# Substitutions in an antibody Fv modelled against an RNA polymerase alpha C-terminal domain

The target was an RNA polymerase alpha subunit C-terminal domain-containing protein from Nitrosomonadales.

Target sequence: MHESIDPFVKLTPRTLRLLHEEGLTTVEKVVEVYRRNELFSIRNFGTKSLREIDTWFPVKPAKSQIALSIINDR

Starting Fv, numbered sequentially along each chain: VH: EVQLVESGGGLVQPGGSLRLSCAASGFTFSSYTMSWVRQAPGKGPEWVANISSDGSETHYVDSVKGRFTISRDNAKNSLYLQMNSLRAEDTAVYYCARIALGAGFFNYWGQGTLVTVSS VL: DIQMTQSPSSLSASVGDRVTVTCRASEFISDKLNWYQQKPGKAPKVLIYAANILYSGVPSRFSGSGSGTDFTLTISSLQPEDFATYYCQQDYSTSPTFGQGTKLEIK

Backbone model:
């Protein structure tokens, strides 16, 4: 028996709203946009919101440890 | 706040040309696909053209291919529509619109600028 | 091009009524169907995307349903501010298309 944790329930209401306003309602879409480094393009989506994504979403970088390190520093 | 402000509309004769502009603010313009959507009086909206975030891909509705050119200047946060060989059926309010980052709906629209093509 | 056909073209209803409008695509579009509300002199505003997901700030009396080719927008209890024209739009193809609209008028 596996329990899946829906990462969207772990987000603050603010971060959830920002994703929703861009149609980012599935884990796959959030991960896709994260991997393009485009989450910062969302109005008012800052480093605190990015840390929420880093914490709860499966966003392991394909090949950029430097980009991930910069995001986590904020 | 996201703002899109169109300009450049007006009255023009058939066969004439007009250039529309859209000034964008309140978001990272260079990361978004942008669109022109028009609406003729009493009709529903009609998508006209899309341009990718870096400007490398464009798509047009068939009725404007070869006559209209969408372009962008990311350094100026500006979107453009060059309209040539205008026809009466191009008469409409033209909206600058932003496609949502994660889906294909238009989540932000400008106020529109009126183009009237008439003798 | 994928043609979007809305019905009815206009509808009269009273405050408190349940209102249903439909949109049919000429071919399969999965759940790639969005609904917009437009009031005179204003740009459209997105209400629903992906057939049934309410956009941020949209009242819960609005709902969407459908998949494939047949889609429905429902207003469960009509309010005075809901009198407007409603458009569906597909984003399945690279050439998005809109329906011709349903005008909702006060009876």
């Amino acid at each position: 028996m596996h329990e899946s944790i829906d990462p969207f329930v772990k987000l603050t209401p603010r971060t959830l709203r920002l994703l929703h306003e861009e149609g980012l309602t599935t884990v796959e879409k959030v991960v896709e946009v994260y991997r393009r480094n485009e989450l910062f393009s969302i109005r008012n989506f800052g480093t605190k919101s990015l840390r929420e994504i880093d914490t709860w979403f499966p966003v392991k970088p394909a090949k950029s440890q430097i980009a991930l390190s910069i995001i986590n520093d904020r | 706040e996201v703002q899109l402000v169109e300009s450049g509309g007006g009255l023009v004769q058939p066969g004439g040309s007009l250039r529309l502009s859209c000034a964008a603010s309140g978001f990272t313009f260079s990361s978004y696909t942008m669109s022109w959507v028009r609406q003729a009086p009493g009709k529903g909206p009609e998508w006209v053209a899309n341009i990718s975030s870096d400007g490398s891909e464009t798509h047009y509705v068939d009725s404007v291919k070869g006559r209209f050119t969408i372009s962008r200047d990311n350094a100026k946060n500006s979107l453009y529509l060059q309209m040539n060989s205008l026809r009466a059926e191009d008469t409409a309010v033209y909206y600058c619109a932003r496609i949502a980052l994660g889906a294909g709906f238009f989540n932000y629209w400008g106020q529109g600028t009126l183009v009237t093509v008439s003798s | 091009d994928i043609q979007m056909t809305q019905s009815p073209s206009s509808l009269s209803a009273s405050v408190g009524d349940r209102v249903t409008v439909t949109c049919r695509a000429s071919e399969f579009i999965s759940d790639k169907l969005n609904w917009y509300q437009q009031k005179p002199g204003k740009a459209p505003k997105v209400l629903i995307y992906a057939a049934n997901i309410l956009y941020s700030g949209v009242p819960s009396r609005f709902s969407g349903s459908g998949s494939g080719t047949d889609f429905t927008l429902t207003i469960s209890s009509l309010q005075p501010e809901d009198f407007a024209t409603y458009y569906c739009q597909q984003d399945y193809s690279t050439s998005p298309t809109f329906g011709q609209g349903t005008k909702l008028e006060i009876k």

All structures and changes in binding described here were computed, not measured.

## Trial 1: heavy-chain G102→A/Y108→F

Predicted binding was essentially unchanged, so the starting design remained the reference. That design had no reliable binding mode. In the variant, A102 in CDR-H3 lay against target L24 and used its backbone to hydrogen-bond with target K29 and the backbone of E22, while F108 only grazed target R43.

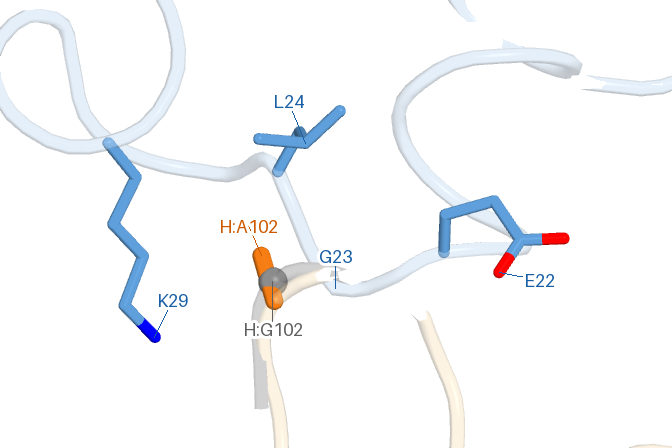
Heavy-chain G102→A near target E22, G23, L24 and K29, with the old side chain gray, the new one orange and target residues blue. Only one of the repeated predictions is pictured each time, with dashes for its possible hydrogen bonds; the discussion ignores those that don't recur across predictions.

## Trial 2: heavy-chain G102→A, light-chain Y49→D

This pair scored above the starting design and became the reference. A102 made the same contacts as in trial 1, and framework D49 merely brushed target H20 and T25. Alanine may steady the loop by restricting its backbone, but the contacts do not explain why only this pairing helped.

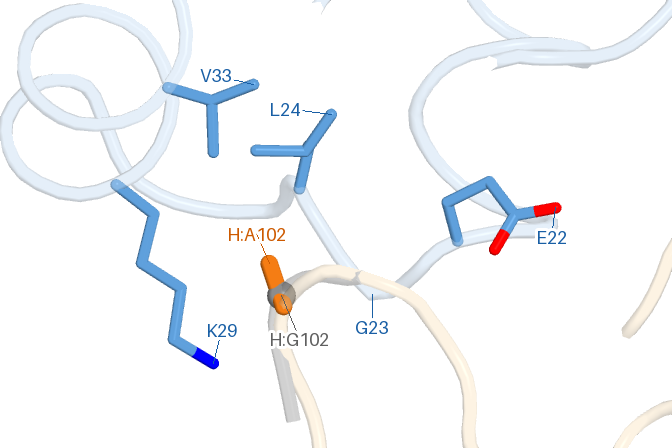
Heavy-chain G102→A beside target E22, G23, L24, K29 and V33.

## Trial 3: heavy-chain Y32→V, light-chain S56→W

The modelled interaction stayed about level, and neither substitution was kept. In CDR-H1, Y32 had touched target E22 and hydrogen-bonded to the S41 backbone; the shorter valine made no lasting contact. In CDR-L2, S56 had touched target R17 and hydrogen-bonded to E21, whereas tryptophan spread across P13, L16, R17 and H20. Heavy-chain Y108 also gained a hydrogen bond to target E21, so gains and losses may have cancelled.

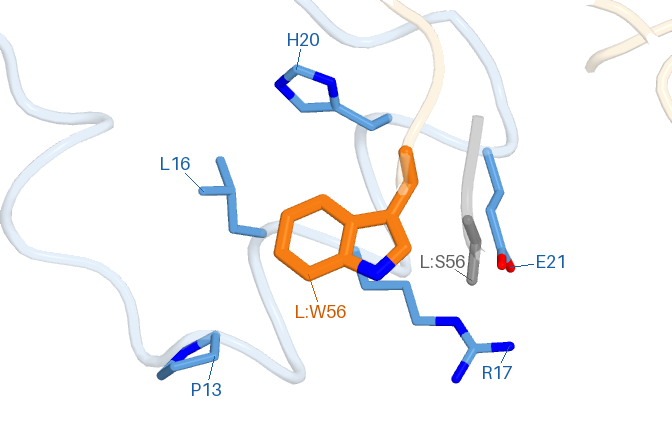
Light-chain S56→W with target P13, L16, R17, H20 and E21.

## Trial 4: heavy-chain F105→L/N107→V

Predicted binding was sharply reduced, and the pair was dropped. Within CDR-H3, F105 had rested on target G23, and N107 had hydrogen-bonded to target E22 and the E21 backbone. The variant could not be placed reliably. Valine has no polar side-chain group and leucine covers a glycine less broadly than a ring, so either could be responsible.

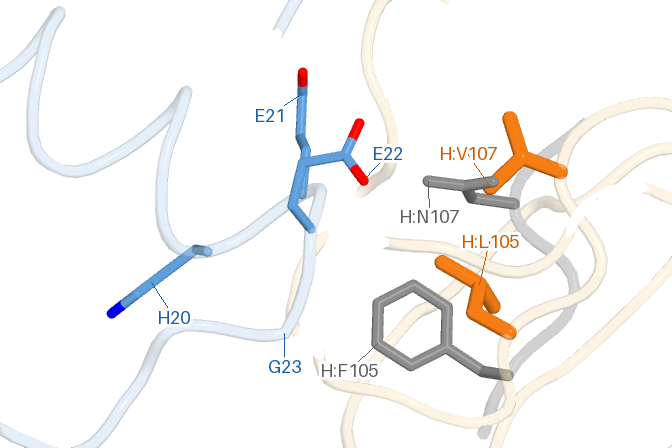
Heavy-chain F105→L/N107→V near target H20, E21, E22 and G23.

## Trial 5: heavy-chain Y32→L/R98→K/A102→R, light-chain I53→H

The variant scored far below the reference and was discarded. Its binding mode was uncertain. Previously, Y32 had contacted target E22 and S41, CDR-H3 R98 had formed a salt bridge with E22, and CDR-L2 I53 had leaned on T25. Arginine at 102 plausibly brought unwelcome bulk and positive charge near target K29, though no substitution was isolated.

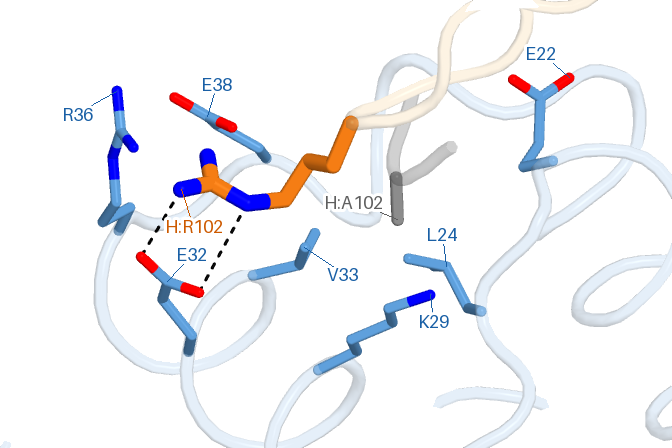
Heavy-chain A102→R among target E22, L24, K29, E32, V33, R36 and E38.

## Trial 6: heavy-chain Y32→F

The modelled interaction got stronger, making this the new reference. Removing the hydroxyl cost the hydrogen bond to the target S41 backbone, but the ring stayed against E22 and now also packed against S41. This suggests that the ring's fit mattered more than the hydrogen bond.

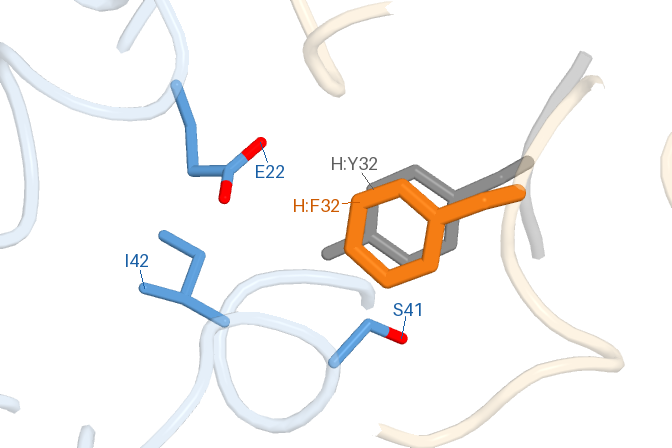
Heavy-chain Y32→F beside target E22, S41 and I42.

## Trial 7: heavy-chain A102→G, light-chain K32→D

Predicted binding fell steeply, and the reference stood. K32 in CDR-L1 had sat near the like charge of target K29, so aspartate looked attractive electrostatically, yet no dependable complex emerged. Glycine removed the methyl group beside target L24 and may have loosened the backbone that bonded to E22 and K29. The charge reversal was never tested alone.

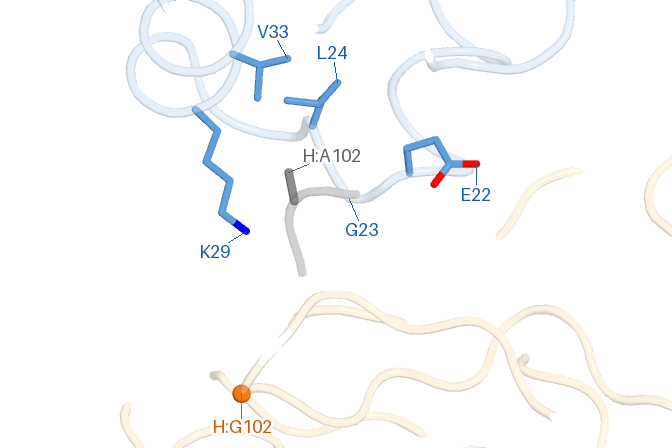
Heavy-chain A102→G laid onto the reference's pose, with target E22, G23, L24, K29 and V33.

## Trial 8: heavy-chain A100→N/L101→K/N107→H, light-chain Y55→G

This set scored far below the reference and was abandoned. In CDR-H3, A100 had touched target E22, while L101 had packed against E22 and I42 and hydrogen-bonded to E22 through its backbone. N107 had bonded to target E21 and E22, and CDR-L2 Y55 had covered E21. Disturbing so much around these glutamates probably explains why the variant found no settled position.

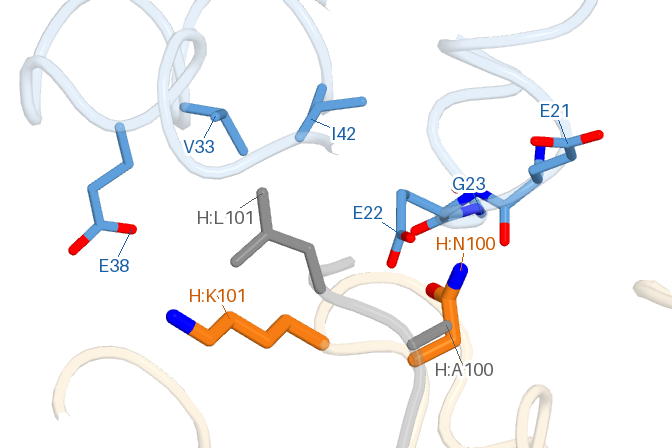
Heavy-chain L101→K/A100→N laid onto the reference's pose, with target E21, E22, G23, V33, E38 and I42.

## Trial 9: heavy-chain G26→S/S31→K/L101→F, light-chain Y55→Q

The modelled interaction got much weaker, and nothing was carried forward. In CDR-H1, G26 had only skimmed target R43, but S31 had hydrogen-bonded to S41. Phenylalanine may have fitted poorly in leucine's place beside target I42, and glutamine removed the ring from target E21. Without a trustworthy model of the complex, the causes could not be separated.

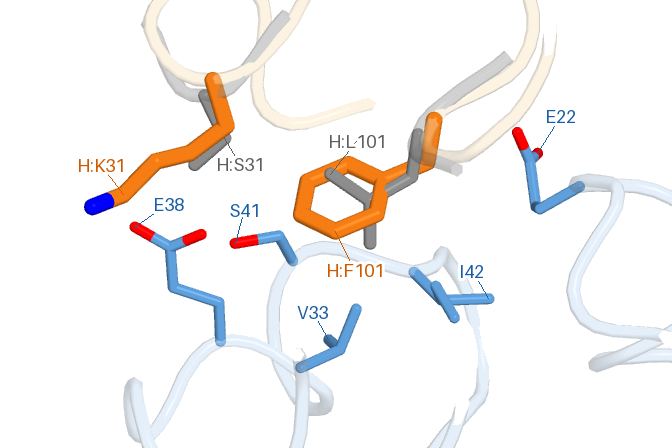
Heavy-chain L101→F/S31→K near target E22, V33, E38, S41 and I42.

## Trial 10: heavy-chain L101→R/Y108→F

Predicted binding was greatly reduced, leaving the reference in place. The variant had no well-defined placement. Y108 had hydrogen-bonded to target R43, but the same substitution was part of the neutral trial 1, which casts more suspicion on arginine. Despite the nearby target E22, position 101 seemed to suit a moderately sized aliphatic side chain against I42.

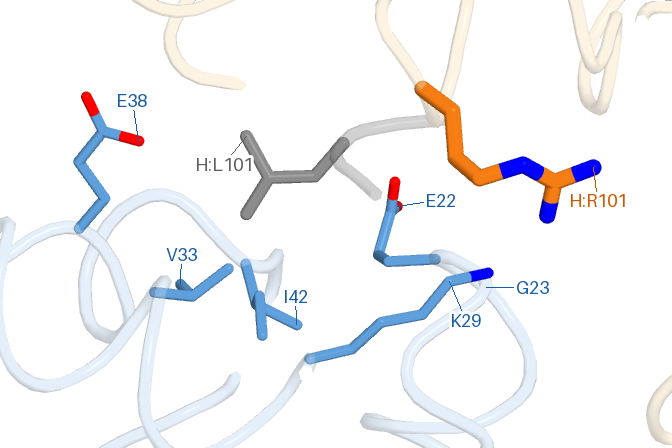
Heavy-chain L101→R laid onto the reference's pose, with target E22, G23, K29, V33, E38 and I42.

## Trial 11: heavy-chain S31→V, light-chain S56→W

The pair scored below the reference and was not kept. Valine traded the hydrogen bond with target S41 for packing against E38 and S41. Tryptophan gave up the bond to target E21 and lay on L16 and R17. The added nonpolar contact apparently did not repay those polar losses, even though light-chain K32 no longer sat close to target K29.

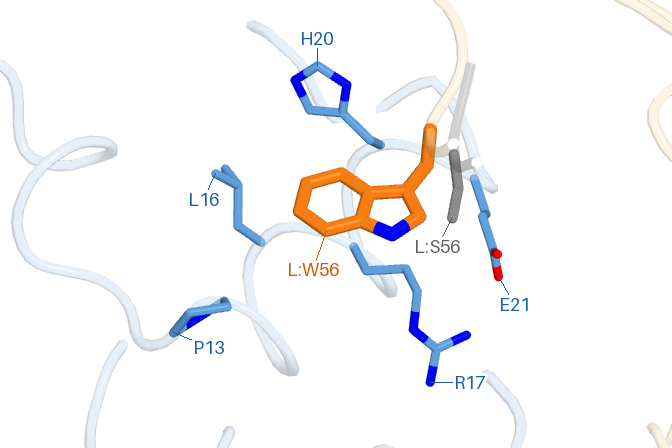
Light-chain S56→W beside target P13, L16, R17, H20 and E21.

## Trial 12: heavy-chain F32→V/R98→F

The modelled interaction weakened drastically, so both were dropped. F32 had packed against target E22 and S41, and R98 had paired with E22's carboxylate. The variant could not be positioned with confidence. Since valine at 32 was tolerated in the trial 3 combination, losing the salt bridge seems the likelier cause.

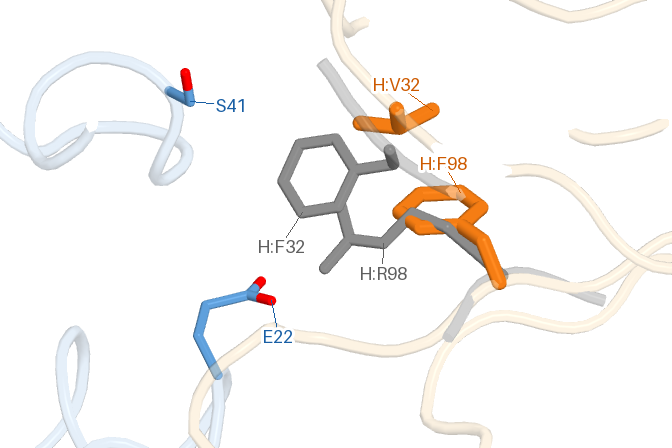
Heavy-chain F32→V/R98→F laid onto the reference's pose, with target E22 and S41.

## Trial 13: heavy-chain R98→K, light-chain S56→N

Predicted binding was improved, and this became the reference. Lysine preserved the salt bridge with target E22, suggesting that it had not been the main problem in trial 5. N56 gave up serine's contacts with target E21, stayed against R17 and hydrogen-bonded to its backbone. Target E21 instead gained hydrogen bonds from heavy-chain Y108 and, at its backbone, light-chain Y55. This polar rearrangement may account for the gain.

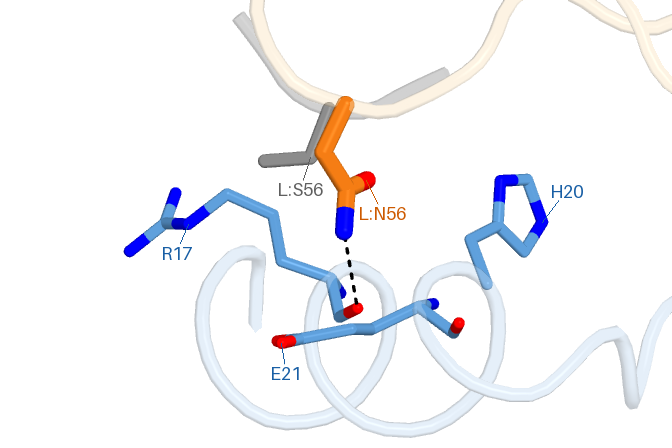
Light-chain S56→N with target R17, H20 and E21.

## Trial 14: heavy-chain F32→Y/I99→L/Y108→F, light-chain N52→S

The variant scored above the reference and replaced it. Y32 regained the hydrogen bond to the target S41 backbone while retaining the packing against E22 and S41, combining features seen separately in trial 6. F108 stayed against target E21 but lost tyrosine's bonds to E21 and R43. CDR-H3 position 99 still only grazed target E22, and CDR-L2 position 52 made no persistent contact before or after. No single substitution can be credited.

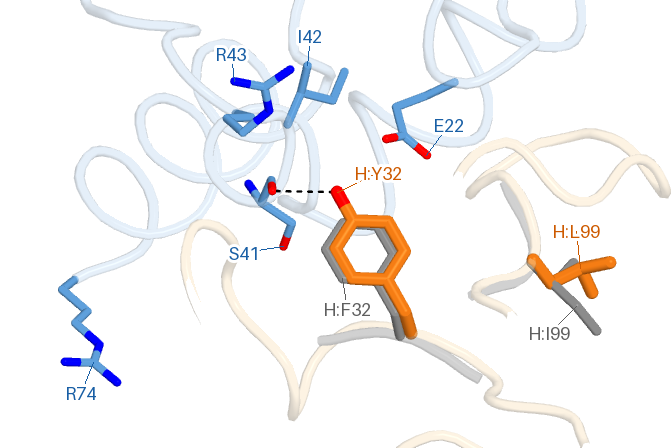
Heavy-chain F32→Y/I99→L near target E22, S41, I42, R43 and R74.

## Trial 15: heavy-chain Y32→W/A102→L

Predicted binding was heavily reduced, and the pair was rejected. The variant lacked a credible binding mode. Tryptophan may have been too large for tyrosine's place against target E22 and S41. Equally, leucine may have crowded target L24 and K29, where alanine had packed closely enough for its backbone to hydrogen-bond.

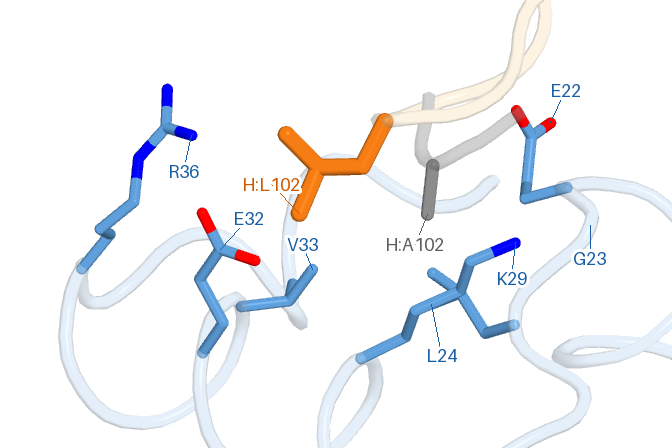
Heavy-chain A102→L among target E22, G23, L24, K29, E32, V33 and R36.

## The final design

The trial 14 design was the best overall, scoring far above the start with a confidently predicted interface. It carried heavy-chain R98→K/I99→L/G102→A/Y108→F and light-chain Y49→D/N52→S/S56→N.

Final sequence: VH: EVQLVESGGGLVQPGGSLRLSCAASGFTFSSYTMSWVRQAPGKGPEWVANISSDGSETHYVDSVKGRFTISRDNAKNSLYLQMNSLRAEDTAVYYCAKLALAAGFFNFWGQGTLVTVSS VL: DIQMTQSPSSLSASVGDRVTVTCRASEFISDKLNWYQQKPGKAPKVLIDAASILYNGVPSRFSGSGSGTDFTLTISSLQPEDFATYYCQQDYSTSPTFGQGTKLEIK

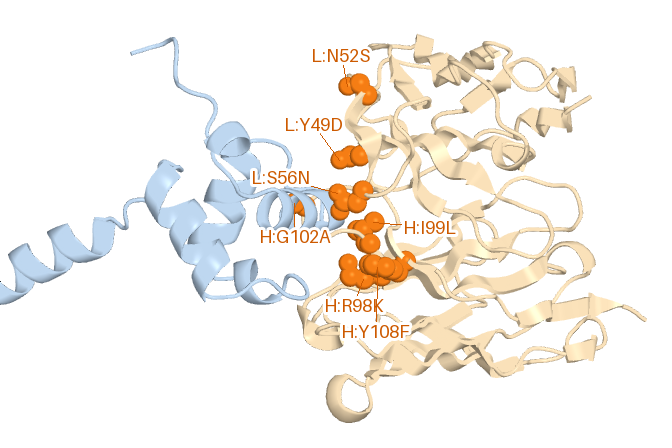
The final complex, with the target pale blue, the binder pale orange and side chains differing from the start as orange spheres.

## What the target wants

The predictions favored an interface centred on target E22. On the heavy chain, that meant a positive charge at 98, a hydrogen-bonding asparagine at 107, and L101 and A102 presenting their backbones to E22. Leucine at 101 also packed against target I42, and the small alanine at 102 fitted against L24 and K29.

Around this centre, the models favored phenylalanine or tyrosine at heavy-chain 32 against target E22 and S41, with serine at 31 bonding to S41. Aromatic rings covered target G23 (heavy-chain F105) and E21 (heavy-chain F108 and light-chain Y55), and a small polar residue at light-chain 56 suited target R17.

The predictions disfavored variants that removed the charge at heavy-chain 98, put charged or aromatic residues at 101, replaced A102 with glycine or something bulky, or changed N107. Tryptophan at light-chain 56 brought no predicted gain in either pairing. Because these substitutions were all made in combination, their individual effects remain inferences.